# Minibinder variants against a Hyphomicrobiales lipoprotein domain protein

The target was the ABC-type transport auxiliary lipoprotein component domain-containing protein from Hyphomicrobiales.

Target sequence: MTKGLDIVFQSLDSEYVLARVIWREQDSGGGTVTLEIPVRNSAAAPKSTEQLKADARALAIRFARAFADTIQD

Starting minibinder: HENEVRIEVVATIPYFSLAGEEEEDADDLVEVRFTVTLPRSKLRLARLLMRHLVRYLASFGGEVTARLRARGRVFRLVRRPDGTEEETQ

Here is the predicted structure of the unmutated complex.
């Protein structure tokens, strides 16, 4: 299984951007997991693109770990 | 699509619980959404994943609604923070 995470950002509101994290199985008939998580990005404490990617990746890894633990059980 | 199983899980949870940030008293509720598409042959795995995702997201203190779609049938699961679950078809 390929372990690539693609992260795309979308405007949400003045306090959040929406991170869309996409994980795809490369084989034919494989699955897709899409996670949509808000990440804080307020005008009072704006984040760079690199910080937003890091925040989204950290959150996505938490969910991926929970997912992997479920499959092994 | 007849050869796919689709799961959509939507949770409305406090951002404070999700991110672990030090923002005091922020009652911002945010929506987290999972969409999973699997081959139809993986239906049992899909049901397991749906239940575990619902329970995991509910542990953040919010309400979670999940739908599993397979061959035109829809299975719904709602889990509340107090641990109650409702299942419908």

All structures and effects on binding described here were predicted by computation, not measured.

## F34V

The F34V variant was predicted to bind better than the starting design and became the incumbent. On the binder's second strand, Phe34 had rested against target Leu35, whereas valine only grazed target Val33, Thr34 and Leu35. The lighter contact did not explain the gain. A compact, β-branched side chain may have suited the strand and the available space better than an aromatic ring.

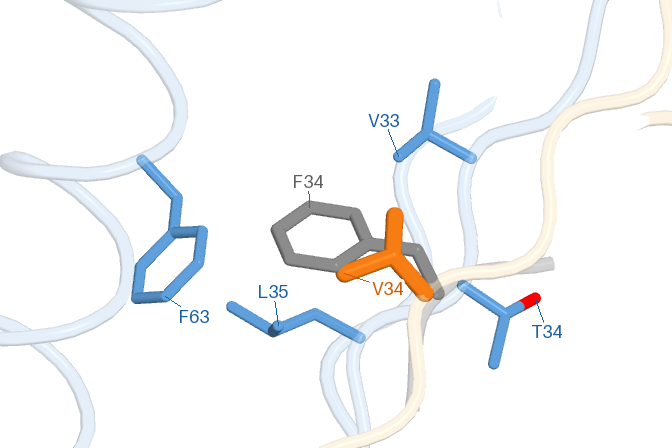
F34V, with the old side chain in gray, the new one in orange, and target Val33, Thr34, Leu35 and Phe63 in blue. Each close-up shows one of several predicted models, with close polar atoms joined by dashes; the text counts only contacts that most of the models share.

## F16I and L18P

Together, the binder loop mutations F16I and L18P scored above the incumbent and were carried forward. Phe16 had made no lasting contact, but Ile16 reached target Ile37, Leu59 and Phe63. Leu18 had leaned on target Phe63 and formed a backbone hydrogen bond to target Arg62; Pro18 lay against target Asp55 and Leu59 instead.

The backbone of binder Ser17 now bonded to Arg62, and binder Val32 met target Ile37. A branched aliphatic residue and a rigid proline plausibly settled the loop against the target helix, although neither mutation could be credited separately.

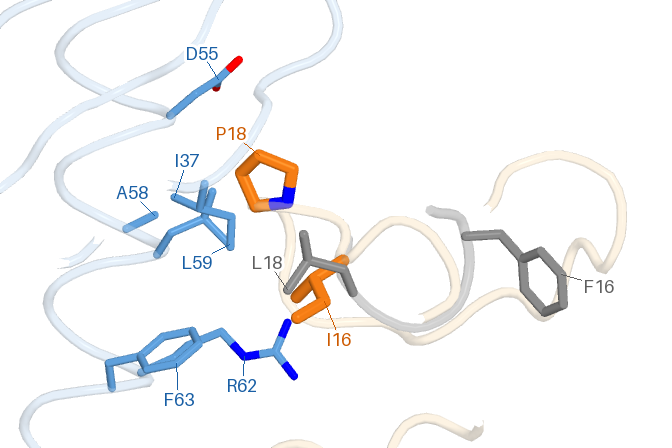
F16I and L18P, with the old binder laid onto the new pose, near target Ile37, Asp55, Leu59, Arg62 and Phe63.

## G20A

G20A left predicted binding about the same and was not kept. Gly20, in a binder loop, had only brushed target Arg62, and alanine found no steady partner, so little changed at the interface.

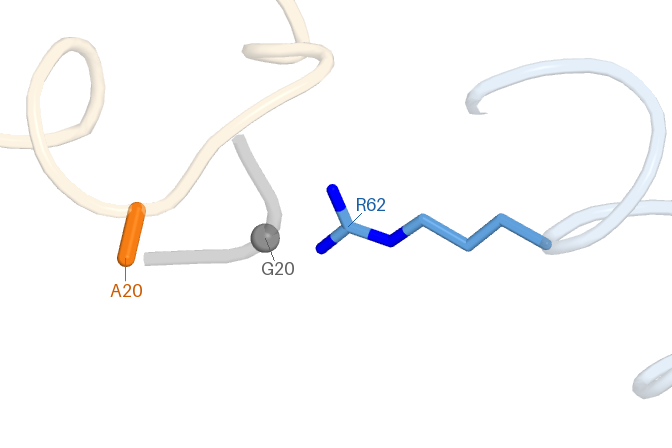
G20A beside target Arg62.

## L38S

With L38S, the design scored level with the incumbent, which stayed in place. Both leucine and serine at this position on the binder's second strand made only slight contact with target Gly31, suggesting that the hydrophobic side chain had contributed little.

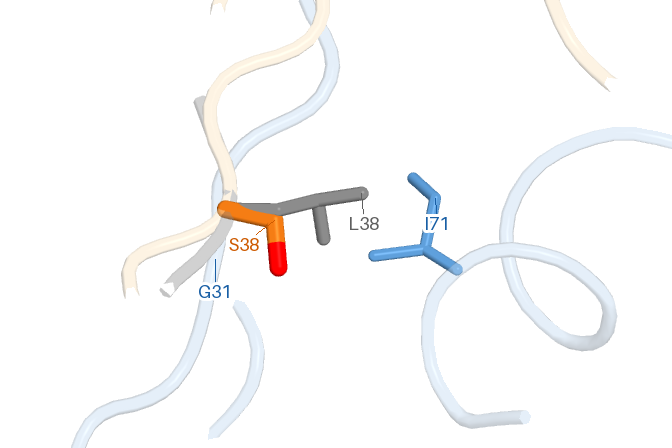
L38S with target Gly31 and Ile71.

## Y15R and L45E

The variant carrying Y15R and L45E was expected to be a weaker binder and was dropped. In the binder loop, Tyr15 had lain against target Tyr16, Val39 and Arg40 and hydrogen-bonded to the Arg40 backbone. Arg15 still touched Tyr16 and Arg40, but lost Val39 and the hydrogen bond, and brought its positive charge close to that of Arg40.

Position 45, on the binder's first helix, had no steady contact as leucine or glutamate. Elsewhere, binder Leu49 gained target Ile71, while binder Ile16 and Pro39 lost target Ile37 and Gly30, respectively. Charge repulsion and the missing tyrosine interactions were a likely cause, though an effect of L45E could not be excluded.

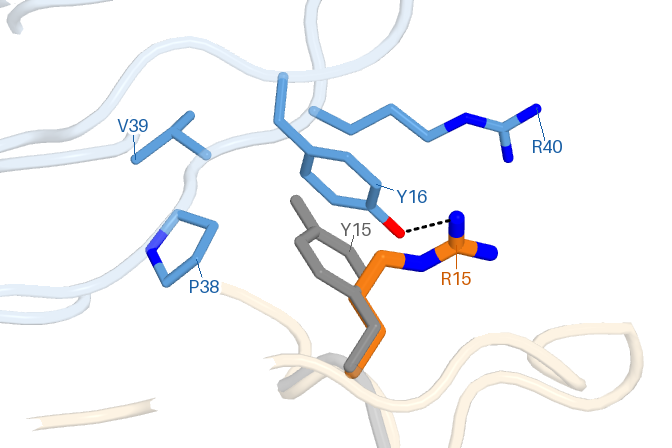
Y15R among target Tyr16, Pro38, Val39 and Arg40.

## L53I and Y56A

Combining L53I and Y56A gave a variant that was superior by the score, and it became the incumbent. Both positions sat on the binder's first helix. Leu53 had contacted target Phe67, while Ile53 engaged both Phe63 and Phe67. Tyr56 had covered target Phe63 and Ala66; Ala56 sat against Ala66 and Phe67.

Binder Val34 also gained target Phe63, binder His52 gained target Phe67, and binder Ile16 exchanged target Ile37 for Arg62. Removing the bulky tyrosine may have let neighboring side chains close around the target's phenylalanines, but the mutations were not tested apart.

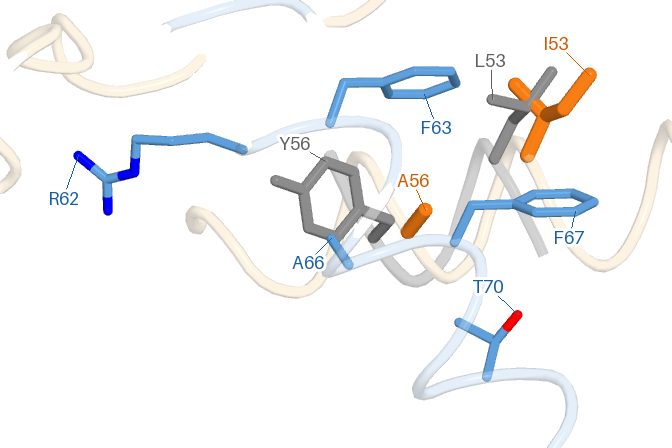
L53I and Y56A with target Arg62, Phe63, Ala66, Phe67 and Thr70.

## D28S and K42Q

D28S with K42Q made no clear difference to the score, and neither was retained. Binder Asp28 had hydrogen-bonded to target Tyr16, which serine merely skimmed. Binder Lys42 had bonded to the backbone of target Ser28, whereas glutamine had no stable contact. Both loop interactions appeared dispensable, perhaps because water could satisfy the same polar groups.

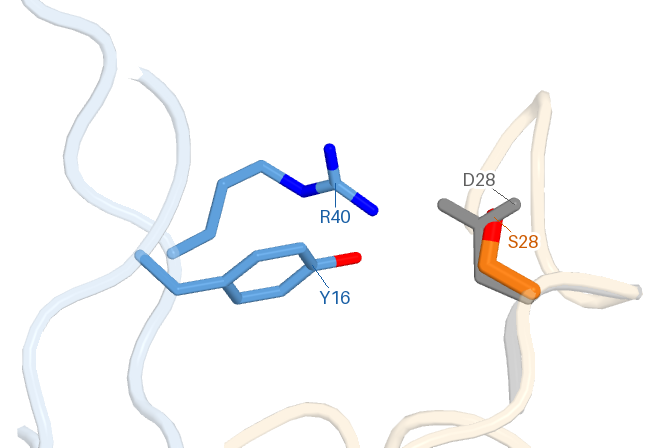
D28S near target Tyr16 and Arg40.

## E31L

The E31L variant was predicted to bind about as well as the incumbent and was set aside. On the binder's second strand, glutamate and leucine alike made only glancing contact with target Glu36 and Pro38, so the added hydrophobicity brought no new packing.

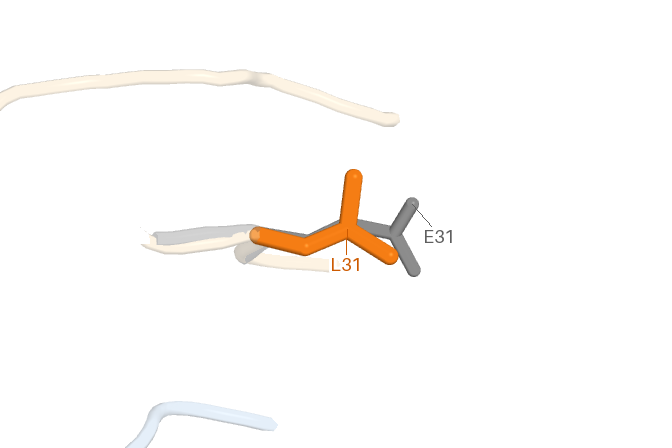
E31L, with no target residue close enough to be drawn.

## D28S and L38V

Pairing D28S with L38V produced a near tie by the score, leaving the incumbent unchanged. Binder Ser28 again gave up the hydrogen bond to target Tyr16. Binder Val38, like the leucine before it, scarcely reached target Gly30 and Gly31. The result agreed with the earlier tolerance at both positions.

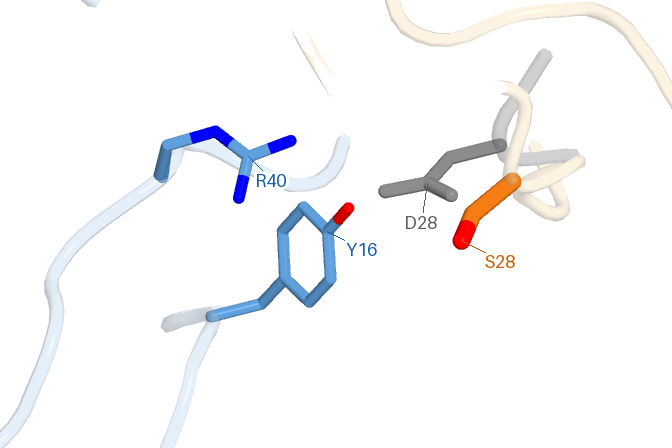
D28S alongside target Tyr16 and Arg40.

## G20Y

G20Y was expected to make neither a stronger nor a weaker binder and was not adopted. Tyrosine in this binder loop lay against target Arg62, which glycine had hardly reached. Aromatic rings can pair favorably with arginine, but this added contact brought no evident benefit.

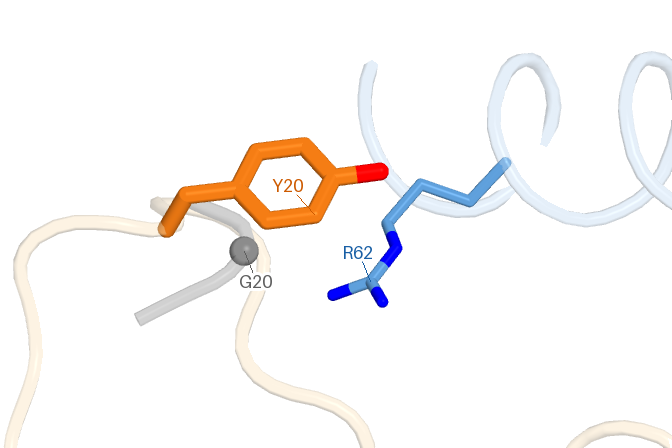
G20Y next to target Arg62.

## D25E

The score was essentially unmoved by D25E, so Asp25 stayed. That binder loop residue had no persistent target contact. The longer glutamate just reached target Arg40, without forming a steady salt bridge despite their opposite charges.

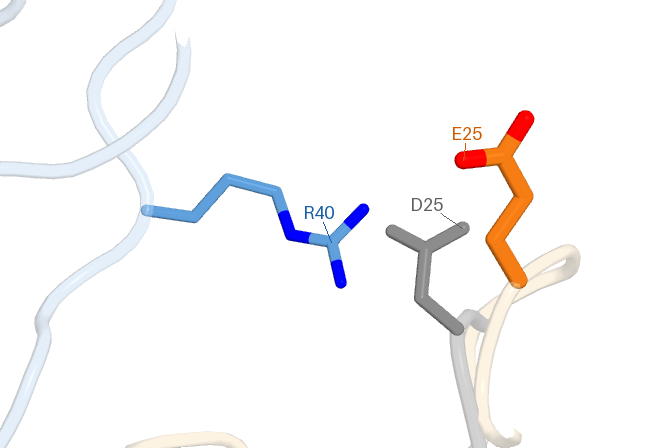
D25E with target Arg40.

## R33K and P39N

A variant with R33K and P39N, both on the binder's second strand, scored on a par with the incumbent and was not taken forward. Lys33 preserved the packing and the backbone-to-backbone hydrogen bond with target Glu36, but lost arginine's salt bridge. Asn39 gave up proline's contacts with target Gly29 and Gly30. The surviving strand pairing may have mattered more than either side chain.

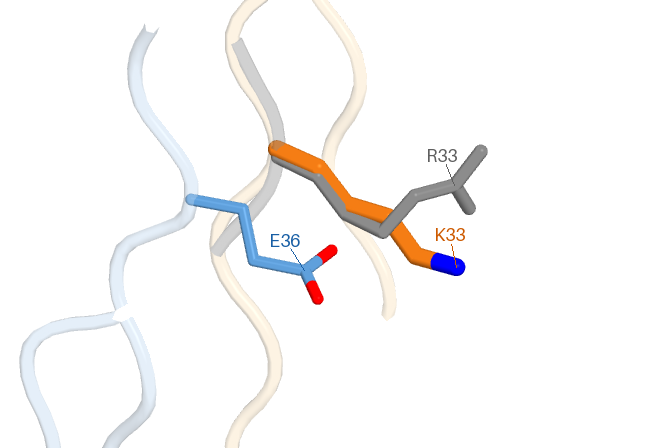
R33K beside target Glu36.

## I16V and I53M

I16V combined with I53M was predicted to bind worse, and the incumbent kept both isoleucines. In the binder loop, the shorter Val16 still touched target Leu59 and Arg62. On the binder helix, Met53 retained target Phe67 but lost Phe63.

Binder Val34 also lost target Phe63, while binder Ile13, Val32 and Phe60 gained it. The packing around that ring had been rearranged, possibly into a poorer fit with flexible methionine in place of branched isoleucine. The smaller side chain at position 16 could also have been responsible.

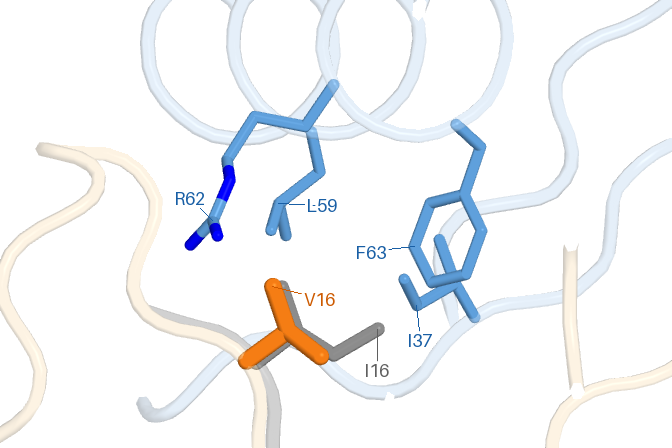
I16V near target Ile37, Leu59, Arg62 and Phe63.

## S17A

After S17A, predicted binding was much the same, and the mutation was left out. Binder Ala17 lacked the backbone hydrogen bond to target Arg62 and only grazed that residue and Leu59. Binder Ile16 also lost its Arg62 contact, and binder Glu21 came near the similarly charged target Asp55. The contacts did not explain why these loop changes were tolerated.

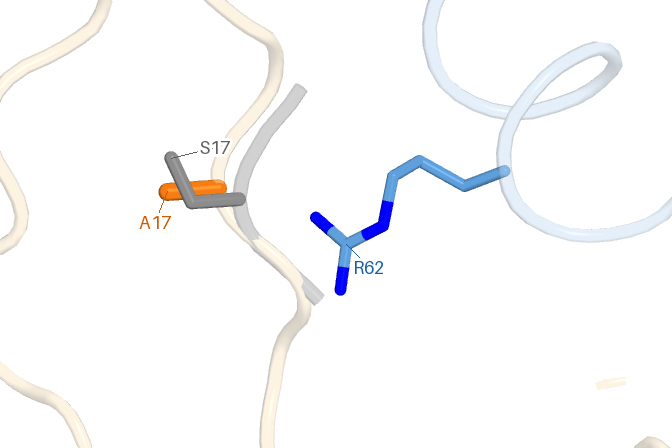
S17A with target Arg62.

## I7V and V34L

The I7V and V34L variant was inferior by the score and was discarded. Position 7, on the binder's first strand, had no steady target contact before or after. Val34 had touched target Phe63; Leu34 added target Val33 and Leu35, and binder Ala56 gained Phe63.

As with the original Phe34, a larger residue that reached target Leu35 accompanied a poorer result. This suggested a preference for a compact, β-branched side chain, although I7V might also have disturbed the binder's own packing.

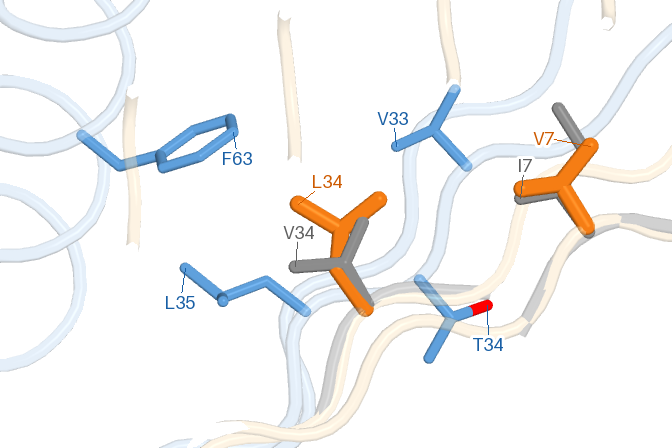
V34L and I7V with target Val33, Thr34, Leu35 and Phe63.

## T37I

T37I scored about even with the incumbent and was not kept. Either residue on the binder's second strand made the backbone-to-backbone hydrogen bond with target Thr32, an interaction that did not need threonine's hydroxyl. The salt bridge between binder Arg33 and target Glu36 disappeared, again without a clear penalty.

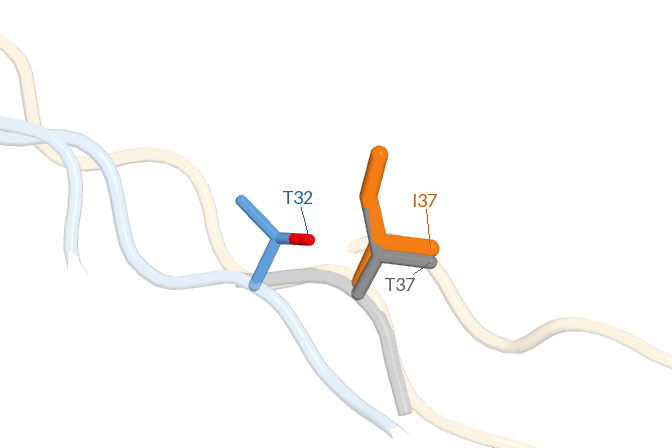
T37I beside target Thr32.

## I16L and K42R

With I16L and K42R, the design was expected to bind comparably to the incumbent, which was retained. In the binder's loops, Leu16 kept target Arg62 but lost Leu59, and Arg42 only brushed target Ser28, where lysine had bonded to the backbone. Position 16 thus accepted another aliphatic residue of the same size in this combination.

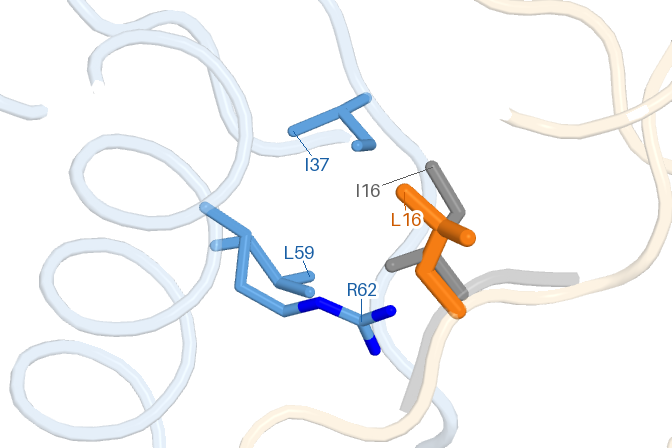
I16L near target Ile37, Leu59 and Arg62.

## Final design: F16I, L18P, F34V, L53I and Y56A

The best design arose when L53I and Y56A joined F34V, F16I and L18P. It was predicted to bind far better than the start, with a confidently modelled interface.

Final sequence: HENEVRIEVVATIPYISPAGEEEEDADDLVEVRVTVTLPRSKLRLARLLMRHIVRALASFGGEVTARLRARGRVFRLVRRPDGTEEETQ

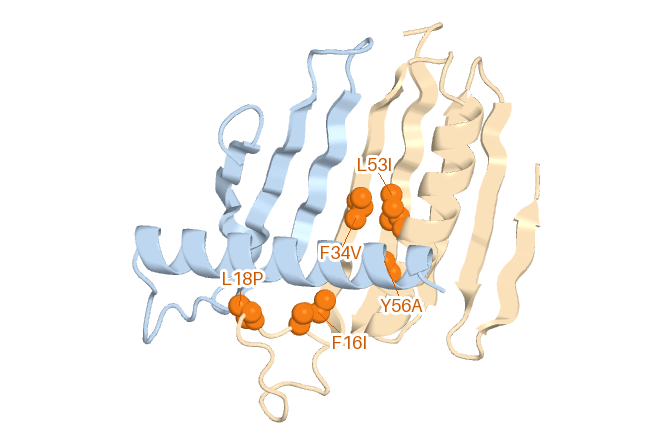
The whole final complex, with the target in pale blue, the binder in pale orange and the side chains that differ from the start as orange spheres.

## What the predictions favored

The favored design paired its strand with the target's, through backbone hydrogen bonds from binder positions 33, 35 and 37 to target Glu36, Thr34 and Thr32. Binder valines at 30, 32, 34 and 36 supplied hydrophobic packing, and valine did best among the residues tried at 34.

Against target Phe63, Ala66 and Phe67, the predictions favored branched Ile53 together with small Ala56, supported by binder Leu49, His52, Leu57 and Phe60. In the binder loop, they favored isoleucine or leucine at 16 with proline at 18, near target Leu59 and Arg62, and a neutral aromatic Tyr15 beside target Tyr16 and Arg40.

The changes to avoid, each inferred partly or wholly from paired mutations, were a positive charge at binder position 15, extra bulk at 34, and Val16 combined with Met53. The substitutions tried at binder positions 17, 20, 25, 28, 31, 33, 37, 38, 39 and 42 made little difference. Overall, the predictions favored a well-fitted hydrophobic surface around the target helix over peripheral hydrogen bonds, salt bridges or simply more contact.